Designing a minibinder against a Paraburkholderia GFA family protein

Our target is a GFA family protein from Paraburkholderia, possibly a single domain of it. The site we are looking at takes in the target's N-terminal strand and nearby strands, loops and helices, with a mix of hydrophobic and charged side chains.

Here is the target sequence: MKFEALIDFSTGTGKCNCSYCGKLRLWLVQVQPQAFVLLWGEGDLTHYEGNNPLAHHPFCKHCGVHVFDRVDMPNATGYPYVNVNIMCIDDFDLNEALDAPISYANGLANDWGNPPRETRHL

And here is our starting minibinder, 82 residues long: QTERERRYREALEQAEEVEARLQDPDLSDDERESLIREYIDALLQILMFSPSKEAEFEITFTLRGRTITFRTRFLRLRASFQ

Backbone model:
């Protein structure tokens, strides 16, 4: 499987403590859908949707790694969007991601406007 | 490769078409906003399919009497996984 994305780490990266993201310890960067292309390997992916059918969580069916996700809420501001798992990116300057601000989402409390109290484990 | 080149040419054509339509002095604010979004989308597609892995651009336009600057530096990065 192979994809490409236009990434600007300076706009920030994200982590979330919800049960899905927290168990995977995802570190994500958001990209616009028109700035993302799956080049090949659609057949290497399977999907997890949980309780939200609009959030699509493809992962590699051979190794189980979450590689990117797509979220589409029609008629909602800020949608659709794609998140890329930063640690899946090949051959980039890791300092670009490390120097970027990290936004922490409190999905466990369903409180998307406030960060969680504890983030050191994410 | 041929598909990448085709999408690059299509994105260039779209950007040129939208840029020409943005010159219409009779555009409503809503029409102008929609064209600006379409123009930015075309520029992103140009960057996705260009030979360069890095691009910076800054674009300034007027919308609803305000000057809006869209500035970004993109890295076109790849992920390969088994």
């Amino acid at each position: 499987m192979k994809f490409e994305a236009l990434i600007d780490f300076s706009t920030g990266t994200g982590k979330c403590n919800c049960s899905y993201c927290g168990k995977l310890r995802l570190w994500l960067v958001q990209v616009q859908p028109q700035a993302f292309v799956l080049l090949w390997g659609e057949g290497d992916l399977t999907h997890y949707e949980g309780n939200n059918p609009l959030a699509h969580h493809p992962f590699c069916k051979h190794c189980g790694v979450h590689v990117f996700d797509r979220v589409d809420m029609p008629n909602a501001t800020g949608y659709p969007y794609v998140n890329v798992n930063i640690m899946c990116i090949d051959d980039f300057d890791l300092n670009e991601a490390l120097d970027a601000p990290i936004s922490y989402a409190n999905g466990l409390a369903n409180d998307w406007g406030n960060p969680p109290r504890e983030t050191r484990h994410l | 490769q041929t598909e990448r080149e085709r999408r690059y040419r299509e994105a260039l054509e779209q950007a040129e078409e939208v840029e020409a339509r943005l010159q219409d002095p009779d555009l409503s604010d809503d029409e102008r906003e929609s064209l600006i979004r379409e123009y930015i989308d075309a520029l992103l597609q140009i960057l996705m399919f260009s030979p360069s892995k890095e691009a910076e651009f800054e674009i300034t336009f007027t919308l609803r009497g305000r000057t809006i600057t869209f500035r970004t530096r993109f890295l076109r990065l790849r992920a390969s996984f088994q």

Structures and outcomes here are computed rather than measured, with each mutation's effect inferred from how a structure prediction model scores the interface. Each variant is made from, and compared with, the best design so far, which we call the reference. Mutations always refer to the binder.

1. We begin with R7I/R73H, in the binder's first helix and second strand. The starting design has no reliable placement on the target, so neither arginine has contacts we can name. The variant scores about level with the reference and remains unplaced, so we keep the starting design.

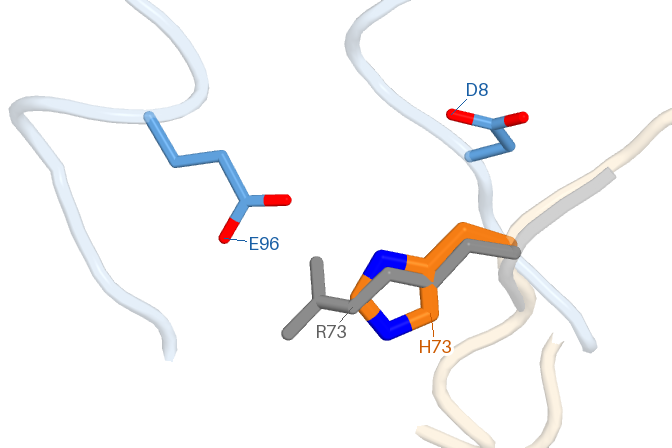
R73H with target D8 and E96; in close-ups, the old side chain is gray, the new one orange and target residues blue. Each close-up shows one of several predicted models, with close polar atoms joined by dashes; the text goes by what most predictions agree on, which may be fewer bonds.

2. L77M exchanges a second-strand leucine, also without assignable contacts, for a more flexible hydrophobic residue. Predicted affinity is essentially unchanged. The model still cannot settle on a pose, and the leucine stays.

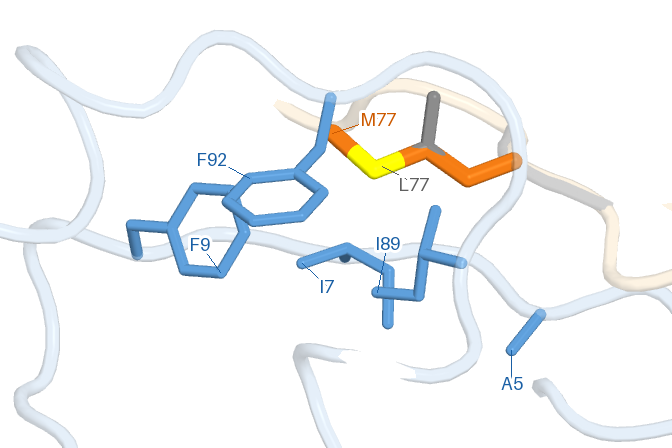
L77M with target A5, I7, F9, I89 and F92.

3. F74W/L75Q enlarges an aromatic ring and makes its neighbor polar, on the same unplaced strand. By the score, the variant is about equal to the reference. No dependable interface appears, and neither mutation is kept.

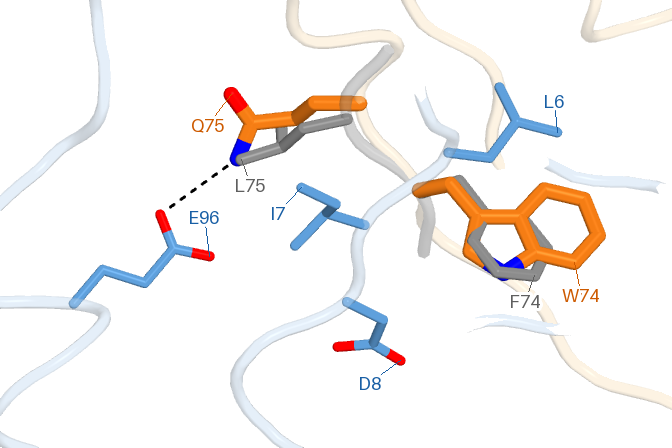
F74W/L75Q with target L6, I7, D8 and E96.

4. R76I replaces a second-strand arginine, which has no defined partner, with a branched hydrophobic residue. This variant scores below the reference and is dropped. With neither design reliably docked, contacts cannot tell us why.

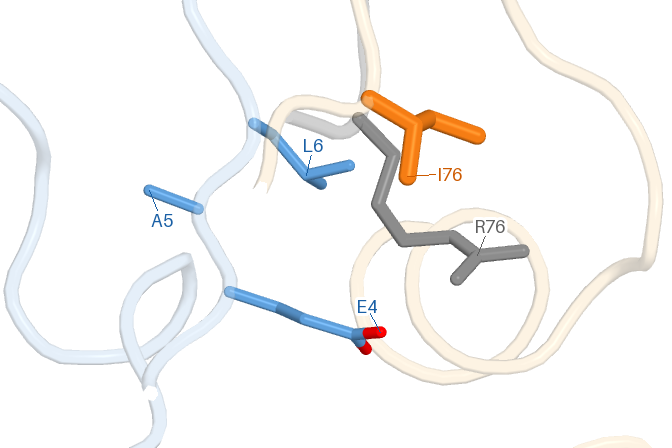
R76I beside target E4, A5 and L6.

5. L47A/S80E trims a leucine in the second helix and puts an acid in place of a second-strand serine, neither with established contacts. Predicted affinity increases greatly, and this becomes the reference. We now have a credible pose: binder A47 rests against target L6, while binder E80 lies against target K2 and W40 and makes a backbone hydrogen bond to target D90. The smaller alanine may let the helix approach, and glutamate may suit the nearby lysine, but we cannot divide the credit.

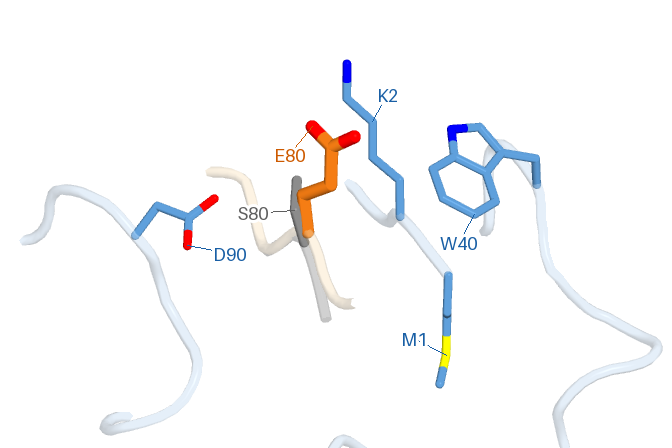
S80E with target M1, K2, W40 and D90.

6. Now consider R78M/F81P, in the second strand. Binder R78 pairs its backbone with target D90 and sits near the like charge of target K2. Binder F81 pairs its backbone with target M1 and presses its ring against target V67 and C88. The variant is far inferior by the score, and the pose becomes uncertain again. Proline lacks the amide hydrogen used in strand pairing, making it the likelier cause, although it is not tested alone.

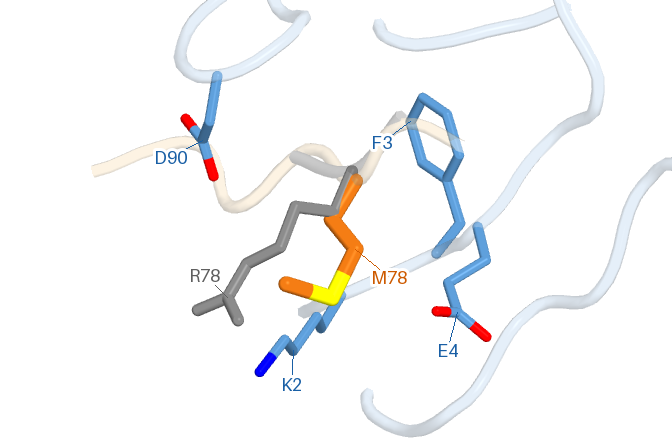
R78M with target K2, F3, E4 and D90.

7. A79D/E80P changes the two positions in between. Binder A79 touches target F3 and pairs with its backbone, while E80 meets target K2, W40 and D90. Predicted affinity decreases sharply, and the model no longer places the binder with confidence. Either mutation could be responsible: aspartate brings a charge against an aromatic ring, and proline may distort the strand.

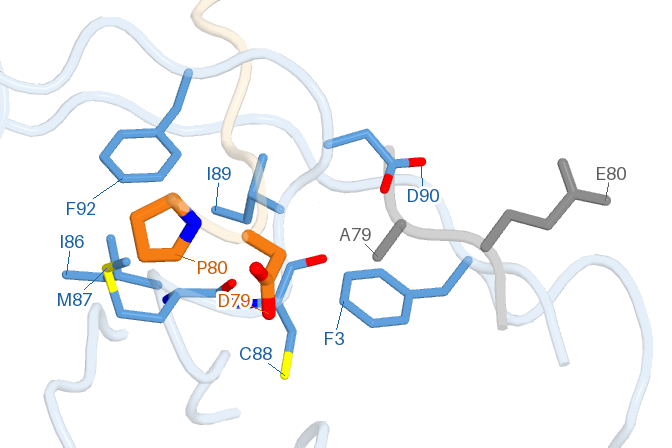
A79D/E80P laid onto the earlier design's pose, with target residues including F3, C88, I89 and D90.

8. F74W returns on its own, at a strand position where phenylalanine leans on target L6. The variant scores above the reference, so we carry it forward. Tryptophan leans on the same leucine, but other contacts shift. Binder L44 and L75 gain contacts with target A35 and F9, respectively, while binder R4 loses a salt bridge to target E4, and binder D41 and Q45 let go of target Q34. The larger ring may reseat the binder in favor of hydrophobic packing. Its lack of effect in variant 3 could reflect the missing pose or the accompanying L75Q.

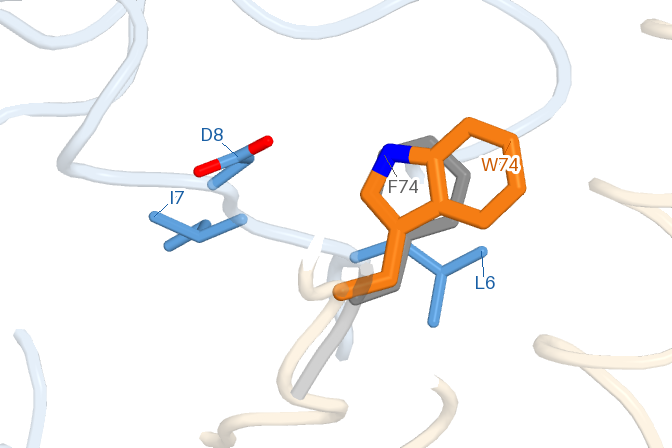
F74W with target L6, I7 and D8.

9. R73P alters a strand residue that forms a salt bridge with target E96 and a backbone hydrogen bond to target D8. We see a large decrease in predicted affinity, and no trustworthy pose remains. Proline removes the charge and constrains the backbone, so it probably undermines both interactions at once.

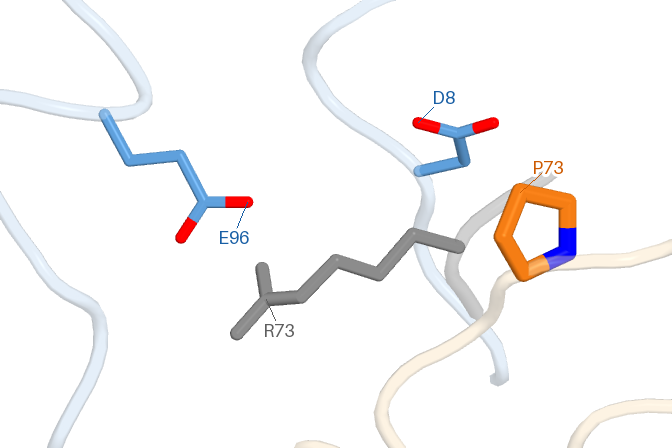
R73P with target D8 and E96.

10. R73Y replaces that same arginine, the partner of target D8 and E96, with an aromatic residue. It scores far below the reference. Tyrosine only grazes target I7 and D8. Binder L44 and L75 also lose their respective contacts with target Q32 and F9, though binder R4 regains its salt bridge. Since tyrosine has an ordinary backbone, the arginine side chain itself seems to matter, and we keep it.

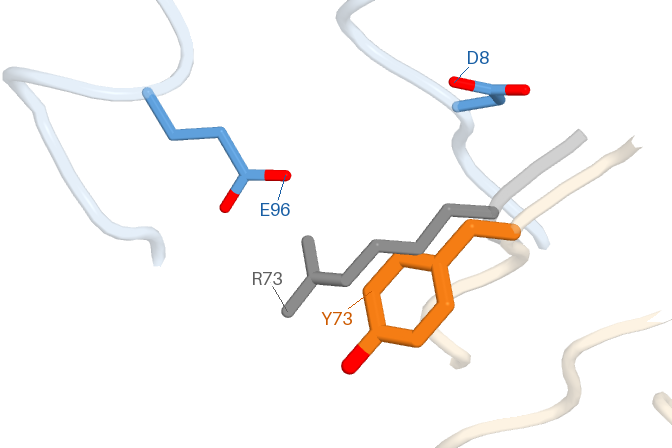
R73Y with target D8 and E96.

11. R71H/F81I makes two widely separated changes in the second strand. Binder R71 only brushes target D8, whereas F81 sits among target M1, V65, V67 and C88. The variant is superior by the score and becomes our reference. Histidine still hardly reaches target D8, while isoleucine keeps the ring's partners and the backbone bond to target M1, and adds target C60. Binder L75, L77 and R78 also gain packing against target E96, F92 and L39, respectively. A branched, strand-favoring side chain may fit this hydrophobic patch better, though R71H could contribute.

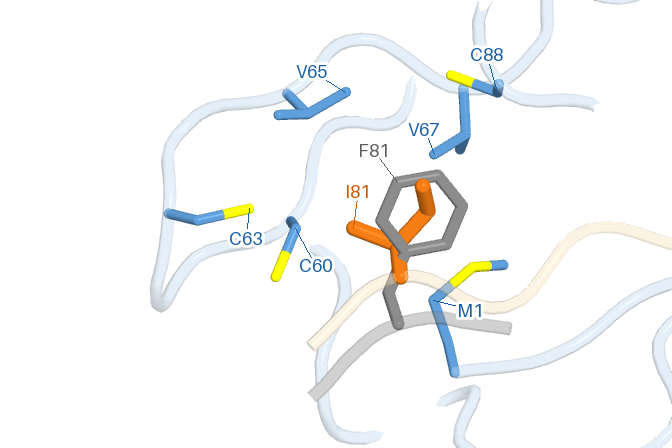
F81I among target M1, C60, C63, V65, V67 and C88.

12. In D30A/T72F, the second-helix aspartate has no lasting target contact, while the strand threonine hydrogen-bonds to target D8. Predicted affinity decreases. Alanine stays clear of the target, and phenylalanine merely skims target D8. Three packing contacts along the strand also disappear: binder W74 with target D8, binder L75 with target E96, and binder L77 with target F92. Losing the threonine hydroxyl is a plausible cause, but the pair does not isolate it.

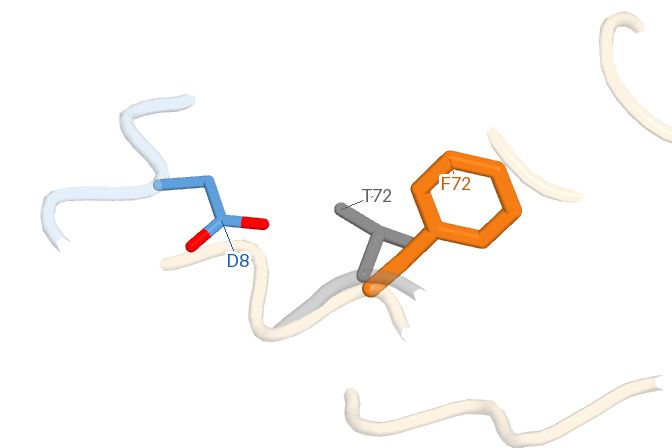
T72F, from D30A/T72F, beside target D8.

13. D26S/T72F replaces the same hydrogen-bonding threonine, now along with a loop aspartate that makes no persistent target contact. This variant is far inferior by the score. Serine finds no steady partner, phenylalanine again lacks the bond to target D8, and the same three packing contacts go, although binder M48 reaches target V37. The shared T72F looks suspect, but the contacts do not explain why this drop is larger.

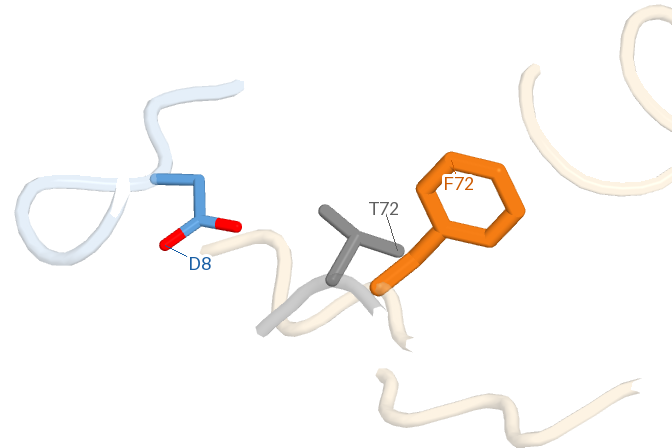
T72F, from D26S/T72F, beside target D8.

14. L75Q now comes alone. The leucine pairs its backbone with target I7 and lies against target F9 and E96. The variant scores below the reference. Glutamine preserves the pairing and hydrogen-bonds to target E96, but gives up target F9, and binder W74, L77 and R78 each lose a contact. Apparently a new polar bond does not repay the lost hydrophobic packing, so leucine stays.

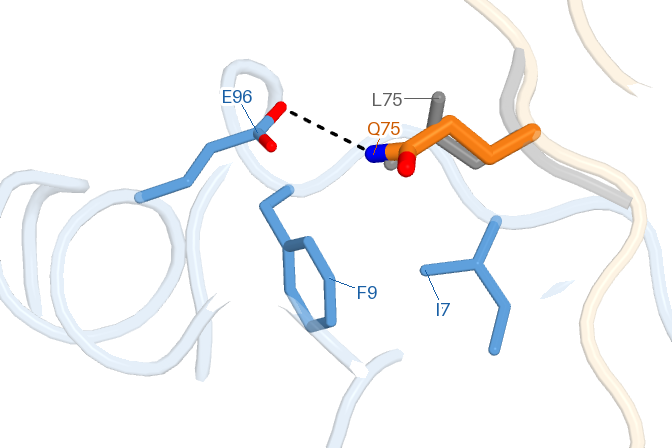
L75Q with target I7, F9 and E96.

15. E13A removes a first-helix charge that has no stable contact with the target. Predicted affinity holds about steady, and the reference stands. Alanine does not engage the target either, which probably explains the indifference.

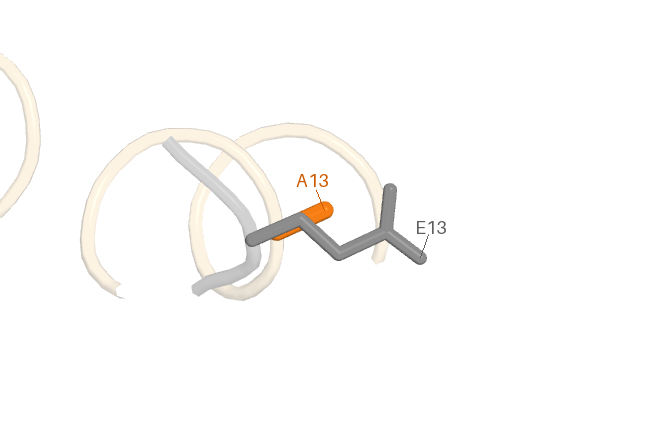
E13A, with no target residue near enough to draw.

16. R73H revisits the arginine that bonds to target D8 and bridges to target E96. Predicted affinity decreases, though less steeply than with proline or tyrosine. Histidine retains the backbone hydrogen bond but not the salt bridge, and the three packing contacts lost in variant 12 vanish again, while binder D41 gains a hydrogen bond to target Q34. A shorter, mostly neutral side chain is probably a poor partner for the target's glutamate. In variant 1, there was no settled interface for this mutation to disturb.

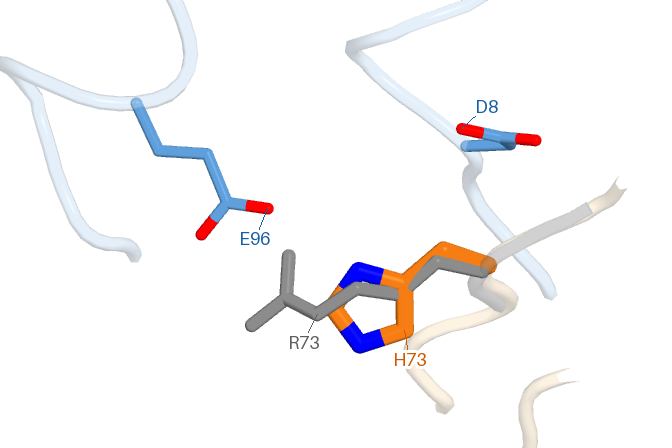
R73H beside target D8 and E96.

17. R78V/E80F makes two charged strand positions hydrophobic. In the current reference, R78 forms a salt bridge with target E4 and touches target L39, still near target K2; E80 bridges to that lysine and rests on target W40. The variant is inferior by the score. Valine touches target K2, phenylalanine touches target W40, and both keep their backbone bonds to target D90. Both salt bridges are gone, however, along with the same three packing contacts. Complementary charges seem to serve better here, though we cannot weigh them separately.

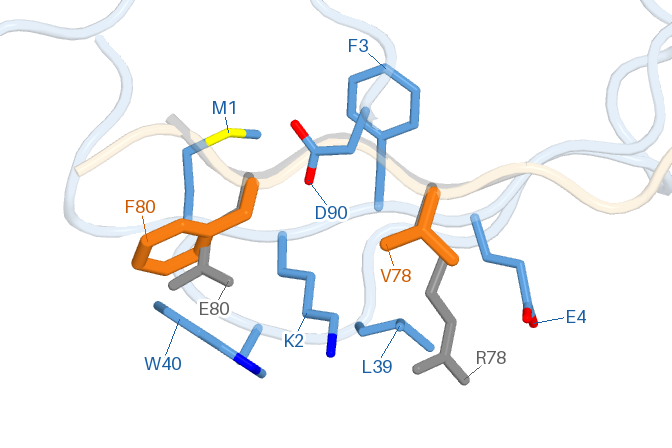
R78V/E80F with target residues including K2, E4, L39, W40 and D90.

18. L44S/E80R shrinks a second-helix leucine nestled against target L6, Q32, Q34 and A35, and reverses the charge that pairs with target K2. It scores far below the reference. Serine scarcely reaches target L6 and Q34, while arginine keeps the backbone bond to target D90 but leaves target W40 and puts a positive charge beside the target's lysine. Lost helix packing and charge repulsion may both contribute.

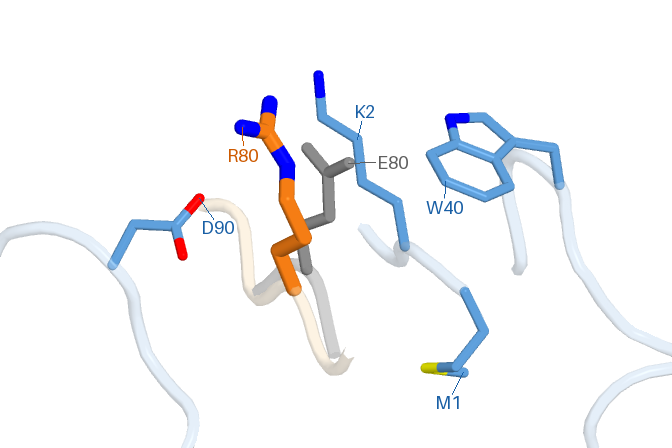
E80R with target M1, K2, W40 and D90.

19. R76L/L77M changes two strand neighbors. Binder R76 lies along target E4 and L6, forming a salt bridge with the former. Binder L77 pairs its backbone with target A5 and fits among target I7, F9, I89 and F92. Predicted affinity decreases greatly. Both new residues keep those packing partners, but the salt bridge disappears, and binder W74 and L75 each lose a contact. The lost charge is a reasonable suspect, since R76I also scores lower in variant 4, albeit without a pose. Methionine's flexibility may add a cost.

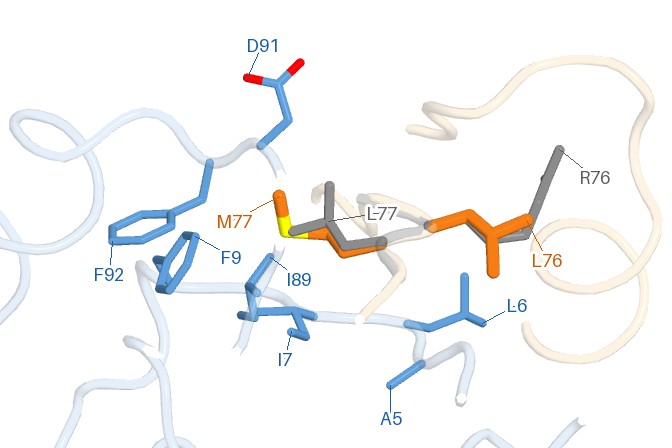
R76L/L77M with target residues including A5, L6, I7, F9, I89 and F92.

The best design overall is variant 11, which carries L47A/R71H/F74W/S80E/F81I. It scores far above the starting design, and its predicted interface is confident.

Here is its sequence: QTERERRYREALEQAEEVEARLQDPDLSDDERESLIREYIDALLQIAMFSPSKEAEFEITFTLRGRTITFHTRWLRLRAEIQ

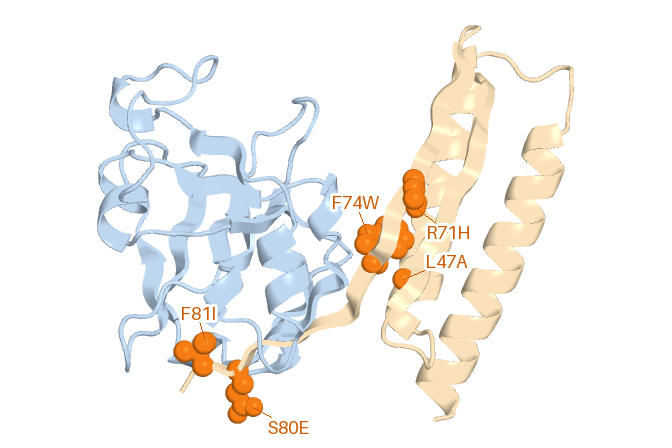
The whole final complex, with the target pale blue, the binder pale orange and side chains that differ from the start as orange spheres.

So what does this target want? The predictions favor a binder strand, positions 72 to 81, running along the target's N-terminal strand. Binder L75, L77, A79 and I81 pair their backbones with target I7, A5, F3 and M1, respectively, and supply nonpolar packing. Between and beside them, the favored side chains complement the target's charges: binder R73 for target E96, binder R76 and R78 for target E4, and binder E80 for target K2. Binder T72 offers target D8 a hydrogen bond. Around target L6, the best design places a large aromatic at binder position 74 and a helix bearing hydrophobic L44 and M48 with a small A47.

The predictions disfavor proline in the pairing strand, polar or charged replacements at hydrophobic contacts, a bulky ring at binder position 72, and removal or reversal of the paired charges. Single mutations support the preferences at binder positions 73, 74 and 75; the others rest mainly on paired mutations and modelled contacts, and are less certain.